# Mutations in a minibinder against a SunI-like PH domain

The target is the sublancin immunity protein SunI-like PH domain-containing protein from an unclassified Bacillus.

Target sequence: MTVEIMDNEDFIILKWQLSHIEIPKNDILSIKQDDTYAGDPSATVRLGFPYASTDRLLIETRHDKYLVFTNESPKFLRILQTEVK

Starting binder sequence: GKEALEFFLNNVDEIEKIFKKKGASIDEIFEFLAKAGKAIFGDVNKKVAEQWKKMLEETKKEFKKHGAPLEEALEFLKSQAKQMEMIYKRLVQ

Modelled complex:
Amino acid sequence: MTVEIMDNEDFIILKWQLSHIEIPKNDILSIKQDDTYAGDPSATVRLGFPYASTDRLLIETRHDKYLVFTNESPKFLRILQTEVK
Amino acid sequence: GKEALEFFLNNVDEIEKIFKKKGASIDEIFEFLAKAGKAIFGDVNKKVAEQWKKMLEETKKEFKKHGAPLEEALEFLKSQAKQMEMIYKRLVQ
């Protein structure tokens, strides 16, 4: 039960529980790590469980700010940081 | 359906306040969420309603296993408002 990340030519795809989120690659503005347990309170979409994860990634896009709780930040960063504008 | 979703979206903060004031148990919060999912998804897609119920049962087990405090269960409840809206919109277009 973890947040999954994939990509295709046009989108970054995040899957969490029943949610399937497609973020246009051109919409990604920044990626940051967050040291706090609960993460940035300004995040509009929160994916994953804080108690089951070591890392918090804040993905800022043109439309929403996504906070991802994960143990796989290297994989997320590898996929996401090629899309930062 | 949509009326149940809109009720939850518009009232989630008040619902959290009520549960916090009464000192609700993890079971009470998850029972509420299960009923909400049935009301929101049940008349649109029965498979999604059942999948959502199963997801809640698994999540409740994890919360109990780790001794989640009430505040963490309430944050989960609040986070479901946006998640359910996103799922619902995908189901209806």
């Amino acid at each position: 039960m973890t947040v999954e990340i994939m990509d295709n030519e046009d989108f970054i795809i995040l899957k969490w529980q029943l949610s399937h989120i497609e973020i246009p690659k051109n919409d990604i503005l920044s990626i940051k790590q967050d040291d706090t347990y609960a993460g940035d309170p300004s995040a509009t979409v929160r994916l994953g469980f804080p108690y089951a994860s070591t890392d918090r990634l804040l993905i800022e896009t043109r439309h929403d700010k996504y906070l991802v709780f994960t143990n796989e930040s290297p994989k997320f960063l590898r996929i996401l940081q090629t899309e930062v504008k | 359906g949509k009326e149940a979703l809109e009720f939850f979206l518009n009232n989630v903060d008040e619902i959290e306040k009520i549960f916090k004031k009464k000192g609700a148990s993890i079971d009470e919060i998850f029972e509420f969420l299960a009923k909400a999912g049935k009301a929101i998804f049940g008349d649109v897609n029965k498979k999604v309603a059942e999948q959502w119920k199963k997801m809640l049962e698994e999540t409740k087990k994890e919360f109990k296993k780790h001794g989640a405090p009430l505040e963490e269960a309430l944050e989960f409840l609040k986070s479901q408002a946006k998640q359910m809206e996103m799922i619902y919109k995908r189901l209806v277009q």

All structures and binding effects described here are computed predictions that experiments would have to confirm.

## Q51E, W52Y and R90Q

Combining Q51E and W52Y in binder helix 3 with R90Q in helix 4 is predicted to be neutral. The mutations add an acid, shrink an aromatic ring and remove a positive charge. Neither the start nor the mutant can be placed reliably on the target, so there are no contacts to compare. The start remains the running best.

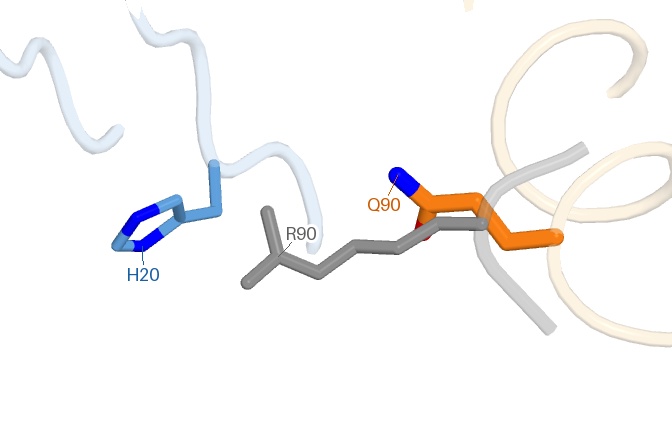
R90Q near target H20, with the old side chain in gray, the new one in orange and target residues in blue. Each close-up shows one of several predicted models, with close polar atoms joined by dashes; some don't hold up in repeat predictions, and the text doesn't count them.

## M86A

M86A, in helix 4, is expected to reduce affinity. Cutting methionine back to a methyl group removes hydrophobic surface, but with both binding modes uncertain, the loss cannot be tied to a contact.

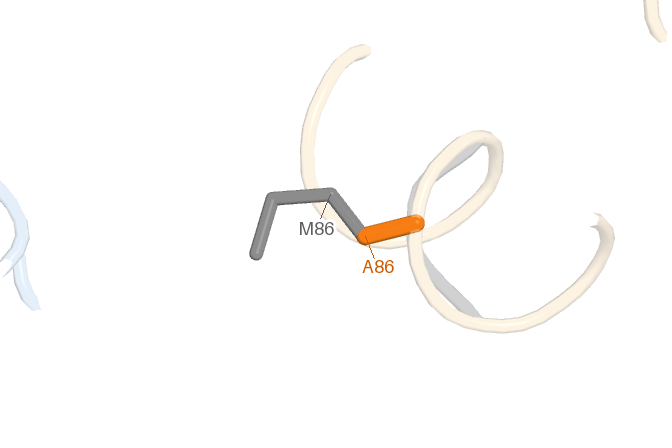
M86A, with the old binder laid onto the new pose and no target residue close enough to draw.

## H66Q

Predicted affinity falls with H66Q in helix 3. Glutamine keeps polarity while giving up the flat ring. The binder still has no settled position, leaving the cause open, and the start is retained.

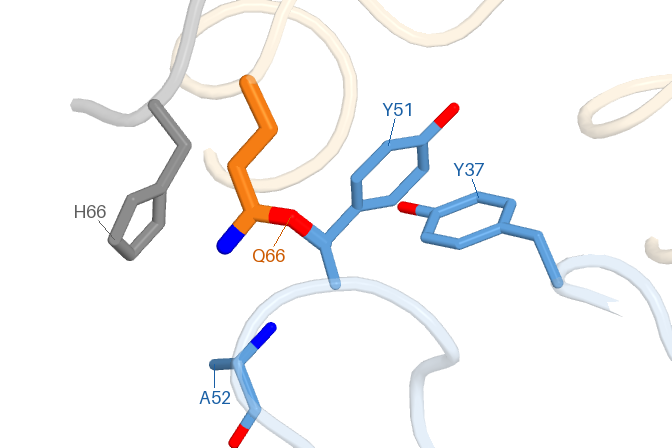
H66Q with target Y37, Y51 and A52.

## F76R

F76R, in helix 4, is predicted to strengthen binding. A credible complex now appears, with R76 lying against target R46 and hydrogen bonding to the backbone of target G48. Arginine can donate hydrogen bonds to an exposed loop backbone, which phenylalanine cannot, and this may be what fixes the binder's orientation. The mutant becomes the running best.

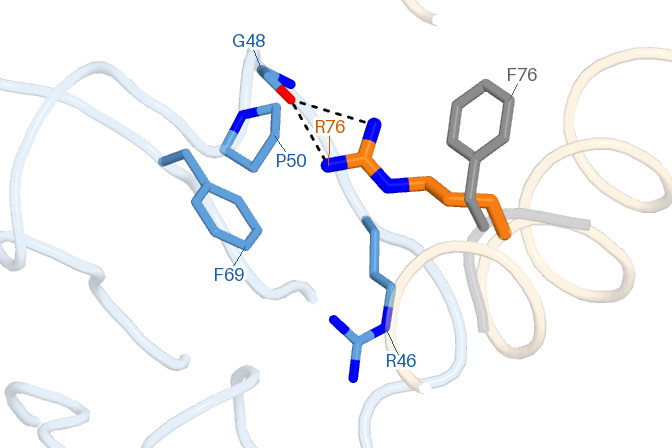
F76R with target R46, G48, P50 and F69, the old binder laid onto the new pose.

## R90T

R90T, near the end of helix 4, is predicted to be deleterious. R90 only grazes target H20, and threonine makes no lasting contact with the target. Binder E75 gains contact with target P41, but binder M86 loses target I21. A short, branched side chain may lack the reach needed here and also support the helix less well.

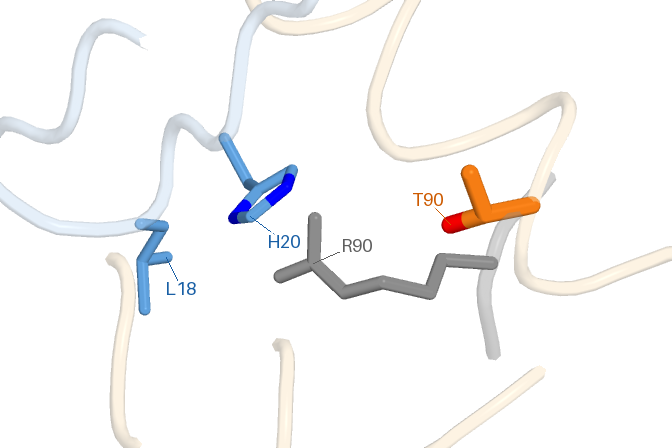
R90T with target L18 and H20.

## W52I, H66Y and R90Y

Together, W52I and H66Y in helix 3 and R90Y in helix 4 are predicted to destabilize the complex severely. In the running best, W52 rests on target L18, H66 lies against target Y51, and R90 brushes target H20. The mutant has no dependable binding mode. Shrinking one hydrophobic contact while introducing tyrosines at the other sites could spoil the fit, but no single mutation can be blamed.

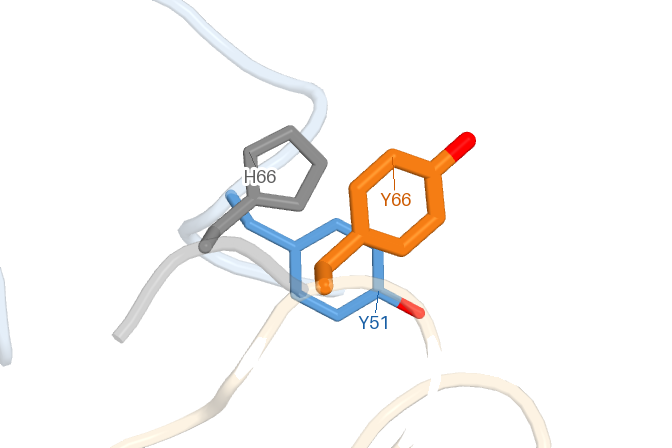
H66Y with target Y51.

## R90N

On its own, R90N in helix 4 is expected to reduce affinity. The light contact with target H20 gives way to an uncertain placement of the whole binder. Like threonine, asparagine is short, uncharged and less favorable in a helix, suggesting that arginine contributes more than its faint contact reveals.

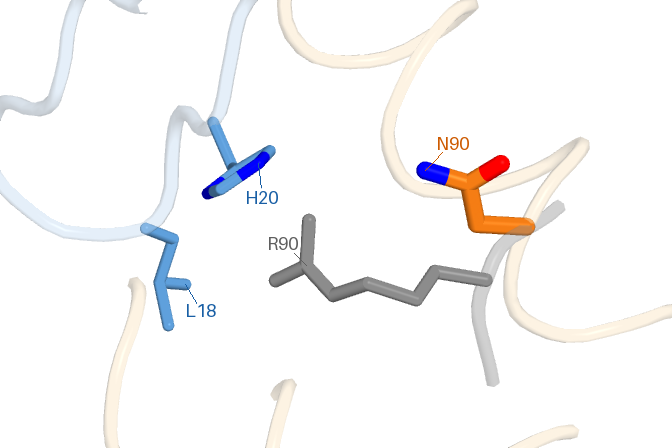
R90N with target L18 and H20.

## I87Y

Predicted affinity falls sharply with I87Y in helix 4. Isoleucine makes a hydrophobic contact with target L18, whereas the tyrosine mutant finds no reliable position. The site probably suits a compact aliphatic group better than a large ring with a polar tip.

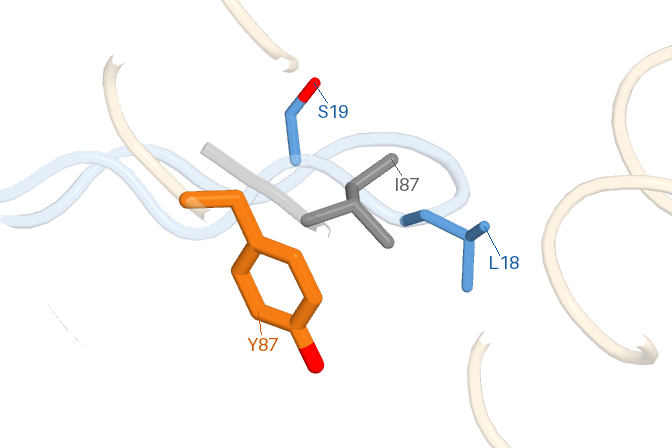
I87Y with target L18 and S19.

## S79R

S79R, in the middle of helix 4, is predicted to weaken binding greatly. Serine fits against target V45 and R46 and hydrogen bonds to the R46 backbone. With arginine, the docking becomes uncertain. The helix seems to approach this target strand too closely for a long side chain, and a positive charge beside R46 may add repulsion.

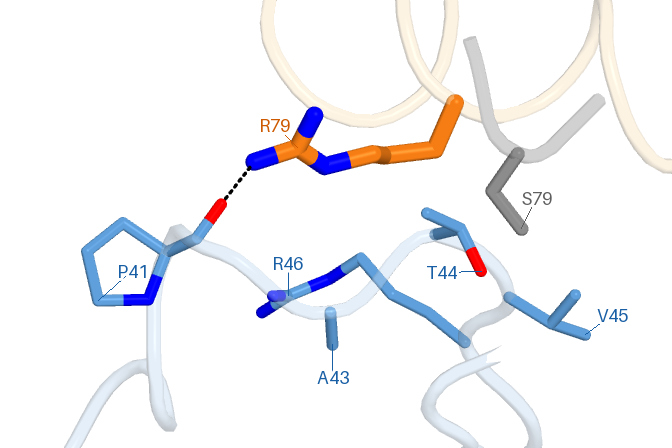
S79R with target P41, T44, V45 and R46.

## E72R

Reversing a charge in helix 4 with E72R is predicted to be strongly deleterious. E72 sits against the target loop at P50, while the mutant lacks a well-defined complex. Arginine may be too long for this spot, and it puts a positive charge one turn from binder R76.

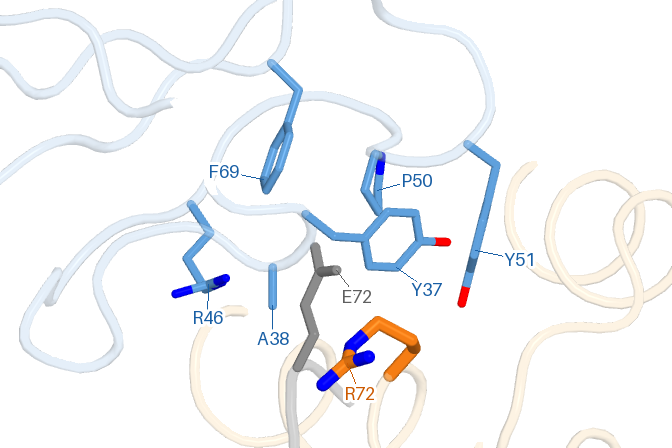
E72R with target Y37, A38, R46, P50, Y51 and F69.

## T59E

T59E, in helix 3, is predicted to destabilize the complex. Threonine both hydrogen bonds to target Q17 and touches target F49, a pairing that suits its hydroxyl and methyl groups. The mutant's binding mode is unresolved, plausibly because a longer, charged side chain cannot fill both roles.

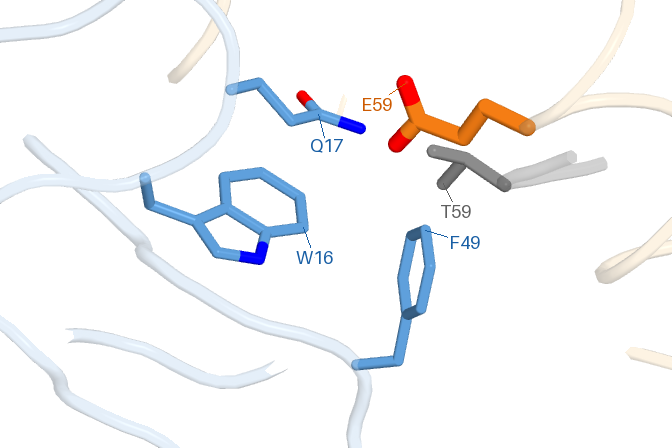
T59E with target W16, Q17 and F49.

## S79E

Predicted affinity also falls with S79E in helix 4, though less than with S79R. Serine's snug fit against target V45 and R46, with its backbone hydrogen bond, again gives way to an uncertain complex. Since larger residues of either charge fare poorly, size and the hydroxyl probably matter more than pairing charges with R46. The F76R mutant remains the running best.

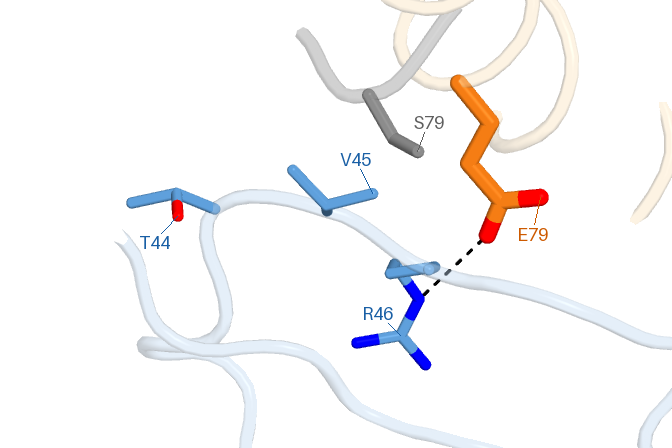
S79E with target T44, V45 and R46.

## L77M

L77M, in helix 4, is expected to enhance affinity, although neither side chain holds a contact with the target. Elsewhere, binder E72 gains a hydrogen bond to target Y51, while binder M55, F63 and P69 lose their contacts with target L18, P50 and Y37, respectively. The flexible methionine may let the helices settle differently, but the contacts do not clearly explain the gain. L77M joins F76R in the running best.

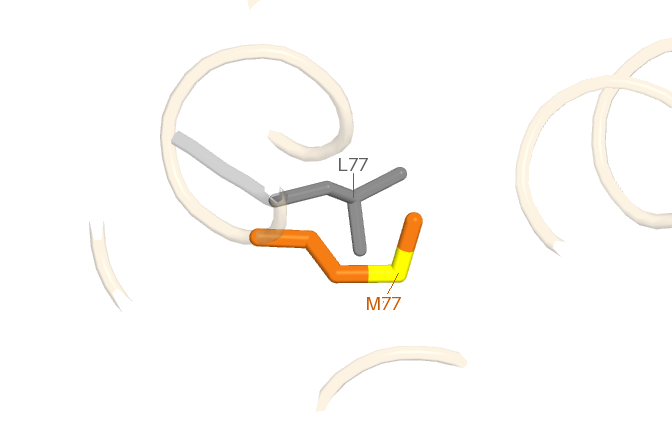
L77M, with no target residue close enough to draw.

## E58Y, E75A and R90M

The mutant carrying E58Y in helix 3 with E75A and R90M in helix 4 is predicted to weaken binding. Y58 lies against target F49, where glutamate only skimmed target M1. A75 contacts target R46, replacing faint contacts with P41 and R46. M90 still reaches target H20 but cannot keep the salt bridge that R90 makes with target E22 in the running best. Binder F63 gains target Y51, and binder E62 loses target F49. The lost charge pair may outweigh the new hydrophobic contacts, though the three effects cannot be separated.

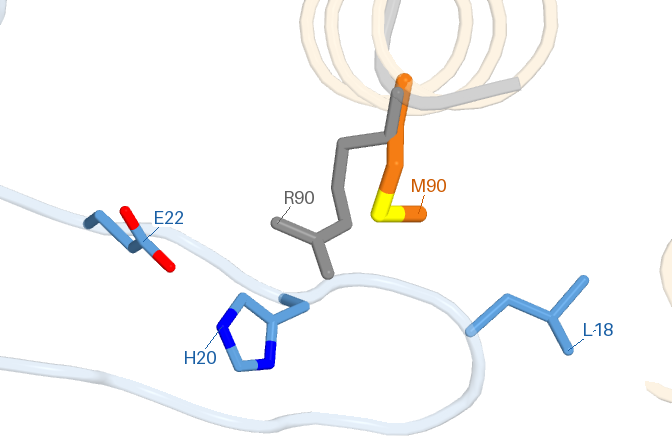
R90M with target L18, H20 and E22.

## A36V, Q51K and E75L

With A36V in helix 2, Q51K in helix 3 and E75L in helix 4, predicted affinity rises substantially. Position 36 stays out of the interface, and K51 touches target L18 as glutamine did. L75 settles against target P41 and R46, which glutamate only grazed, and binder F63 gains contact with target Y51.

Leucine suits the proline ring and the aliphatic stem of arginine, making E75L a plausible contributor, but no mutant isolates it. All three mutations enter the running best.

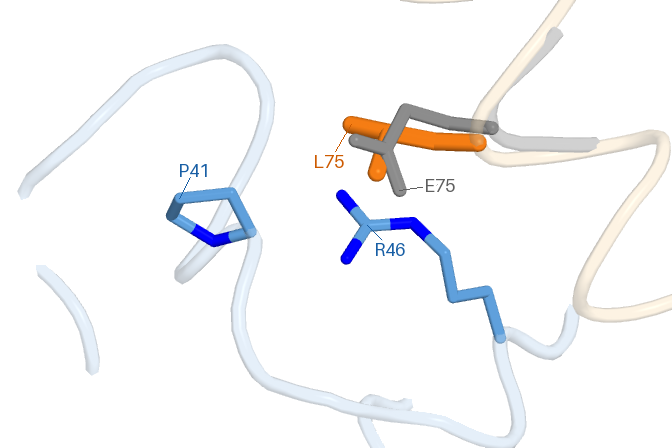
E75L with target P41 and R46.

## E72Y

E72Y, in helix 4, is expected to reduce affinity markedly. The hydrogen bond from E72 to target Y51 is replaced by ring contacts with target Y37 and A38. Binder R76 gains a hydrogen bond to target Q17 but loses its backbone bonds to target R46 and G48 and its contact with F49. The bulky ring appears to disturb this neighboring anchor.

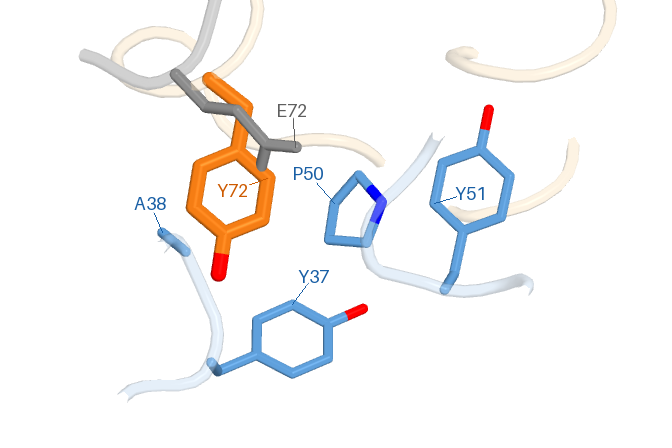
E72Y with target Y37, A38, P50 and Y51.

## E72D

Shortening the same helix 4 side chain with E72D is predicted to be deleterious. Aspartate loses the hydrogen bond to target Y51 and only brushes target A38. Binder R90 gains a salt bridge to target E22, but binder R76 slips off target F49. Alongside the arginine and tyrosine mutants, this suggests that position 72 needs glutamate's particular reach as well as its acidic tip. The running best is unchanged.

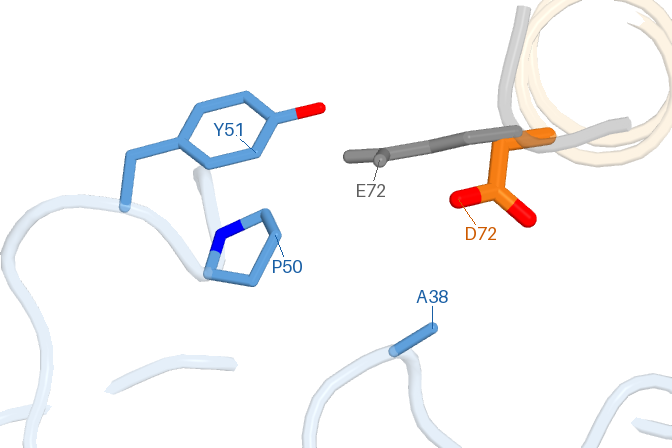
E72D with target A38, P50 and Y51.

## The final design and what the target favors

The best design overall carries A36V, Q51K, E75L, F76R and L77M. It has a confidently modelled interface and is predicted to bind far more strongly than the start.

Final binder sequence: GKEALEFFLNNVDEIEKIFKKKGASIDEIFEFLAKVGKAIFGDVNKKVAEKWKKMLEETKKEFKKHGAPLEEALLRMKSQAKQMEMIYKRLVQ

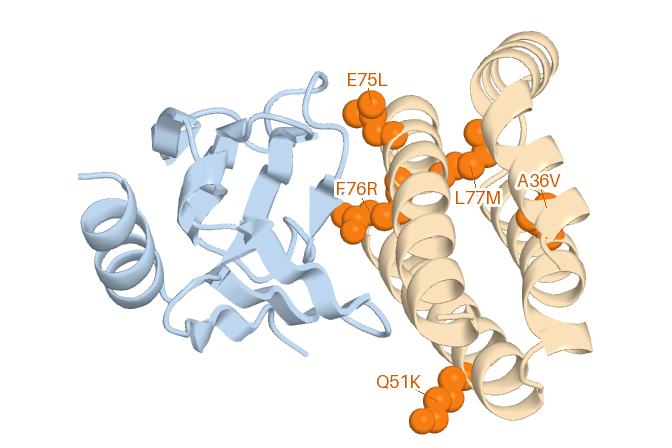
The whole final complex, with the target in pale blue, the binder in pale orange and side chains that differ from the start as orange spheres.

The predictions favor a binder whose helix 4 hydrogen bonds to the target backbone around R46 and G48. Binder R76 reaches both, while S79 and Q83 bond to R46, with Q83 also engaging target S19. Position 76 favors a long hydrogen-bond donor, and position 79 a small hydroxyl-bearing residue. Nearby, glutamate at 72 reaches target Y51, and leucine at 75 covers target P41 and R46.

Helix 3 meets the target's aromatic loop residues, F49 and Y51, through T59, E62, F63 and H66, with threonine also bonding to target Q17. Target L18 is covered by binder K51, W52 and a compact aliphatic residue, I87. Toward the end of helix 4, K82 pairs with target D64, M86 covers target I21, and arginine is preferred at 90, beside target H20. Several of these contacts, including those of K82 and Q83, remain untested by mutation.

The predictions argue against large residues at 79, tyrosine at 87, glutamate at 59, short side chains at 86 or 90, and changes to the length or charge of E72. New hydrophobic contacts appear to be a poor trade when they cost R76 its hold on the target backbone.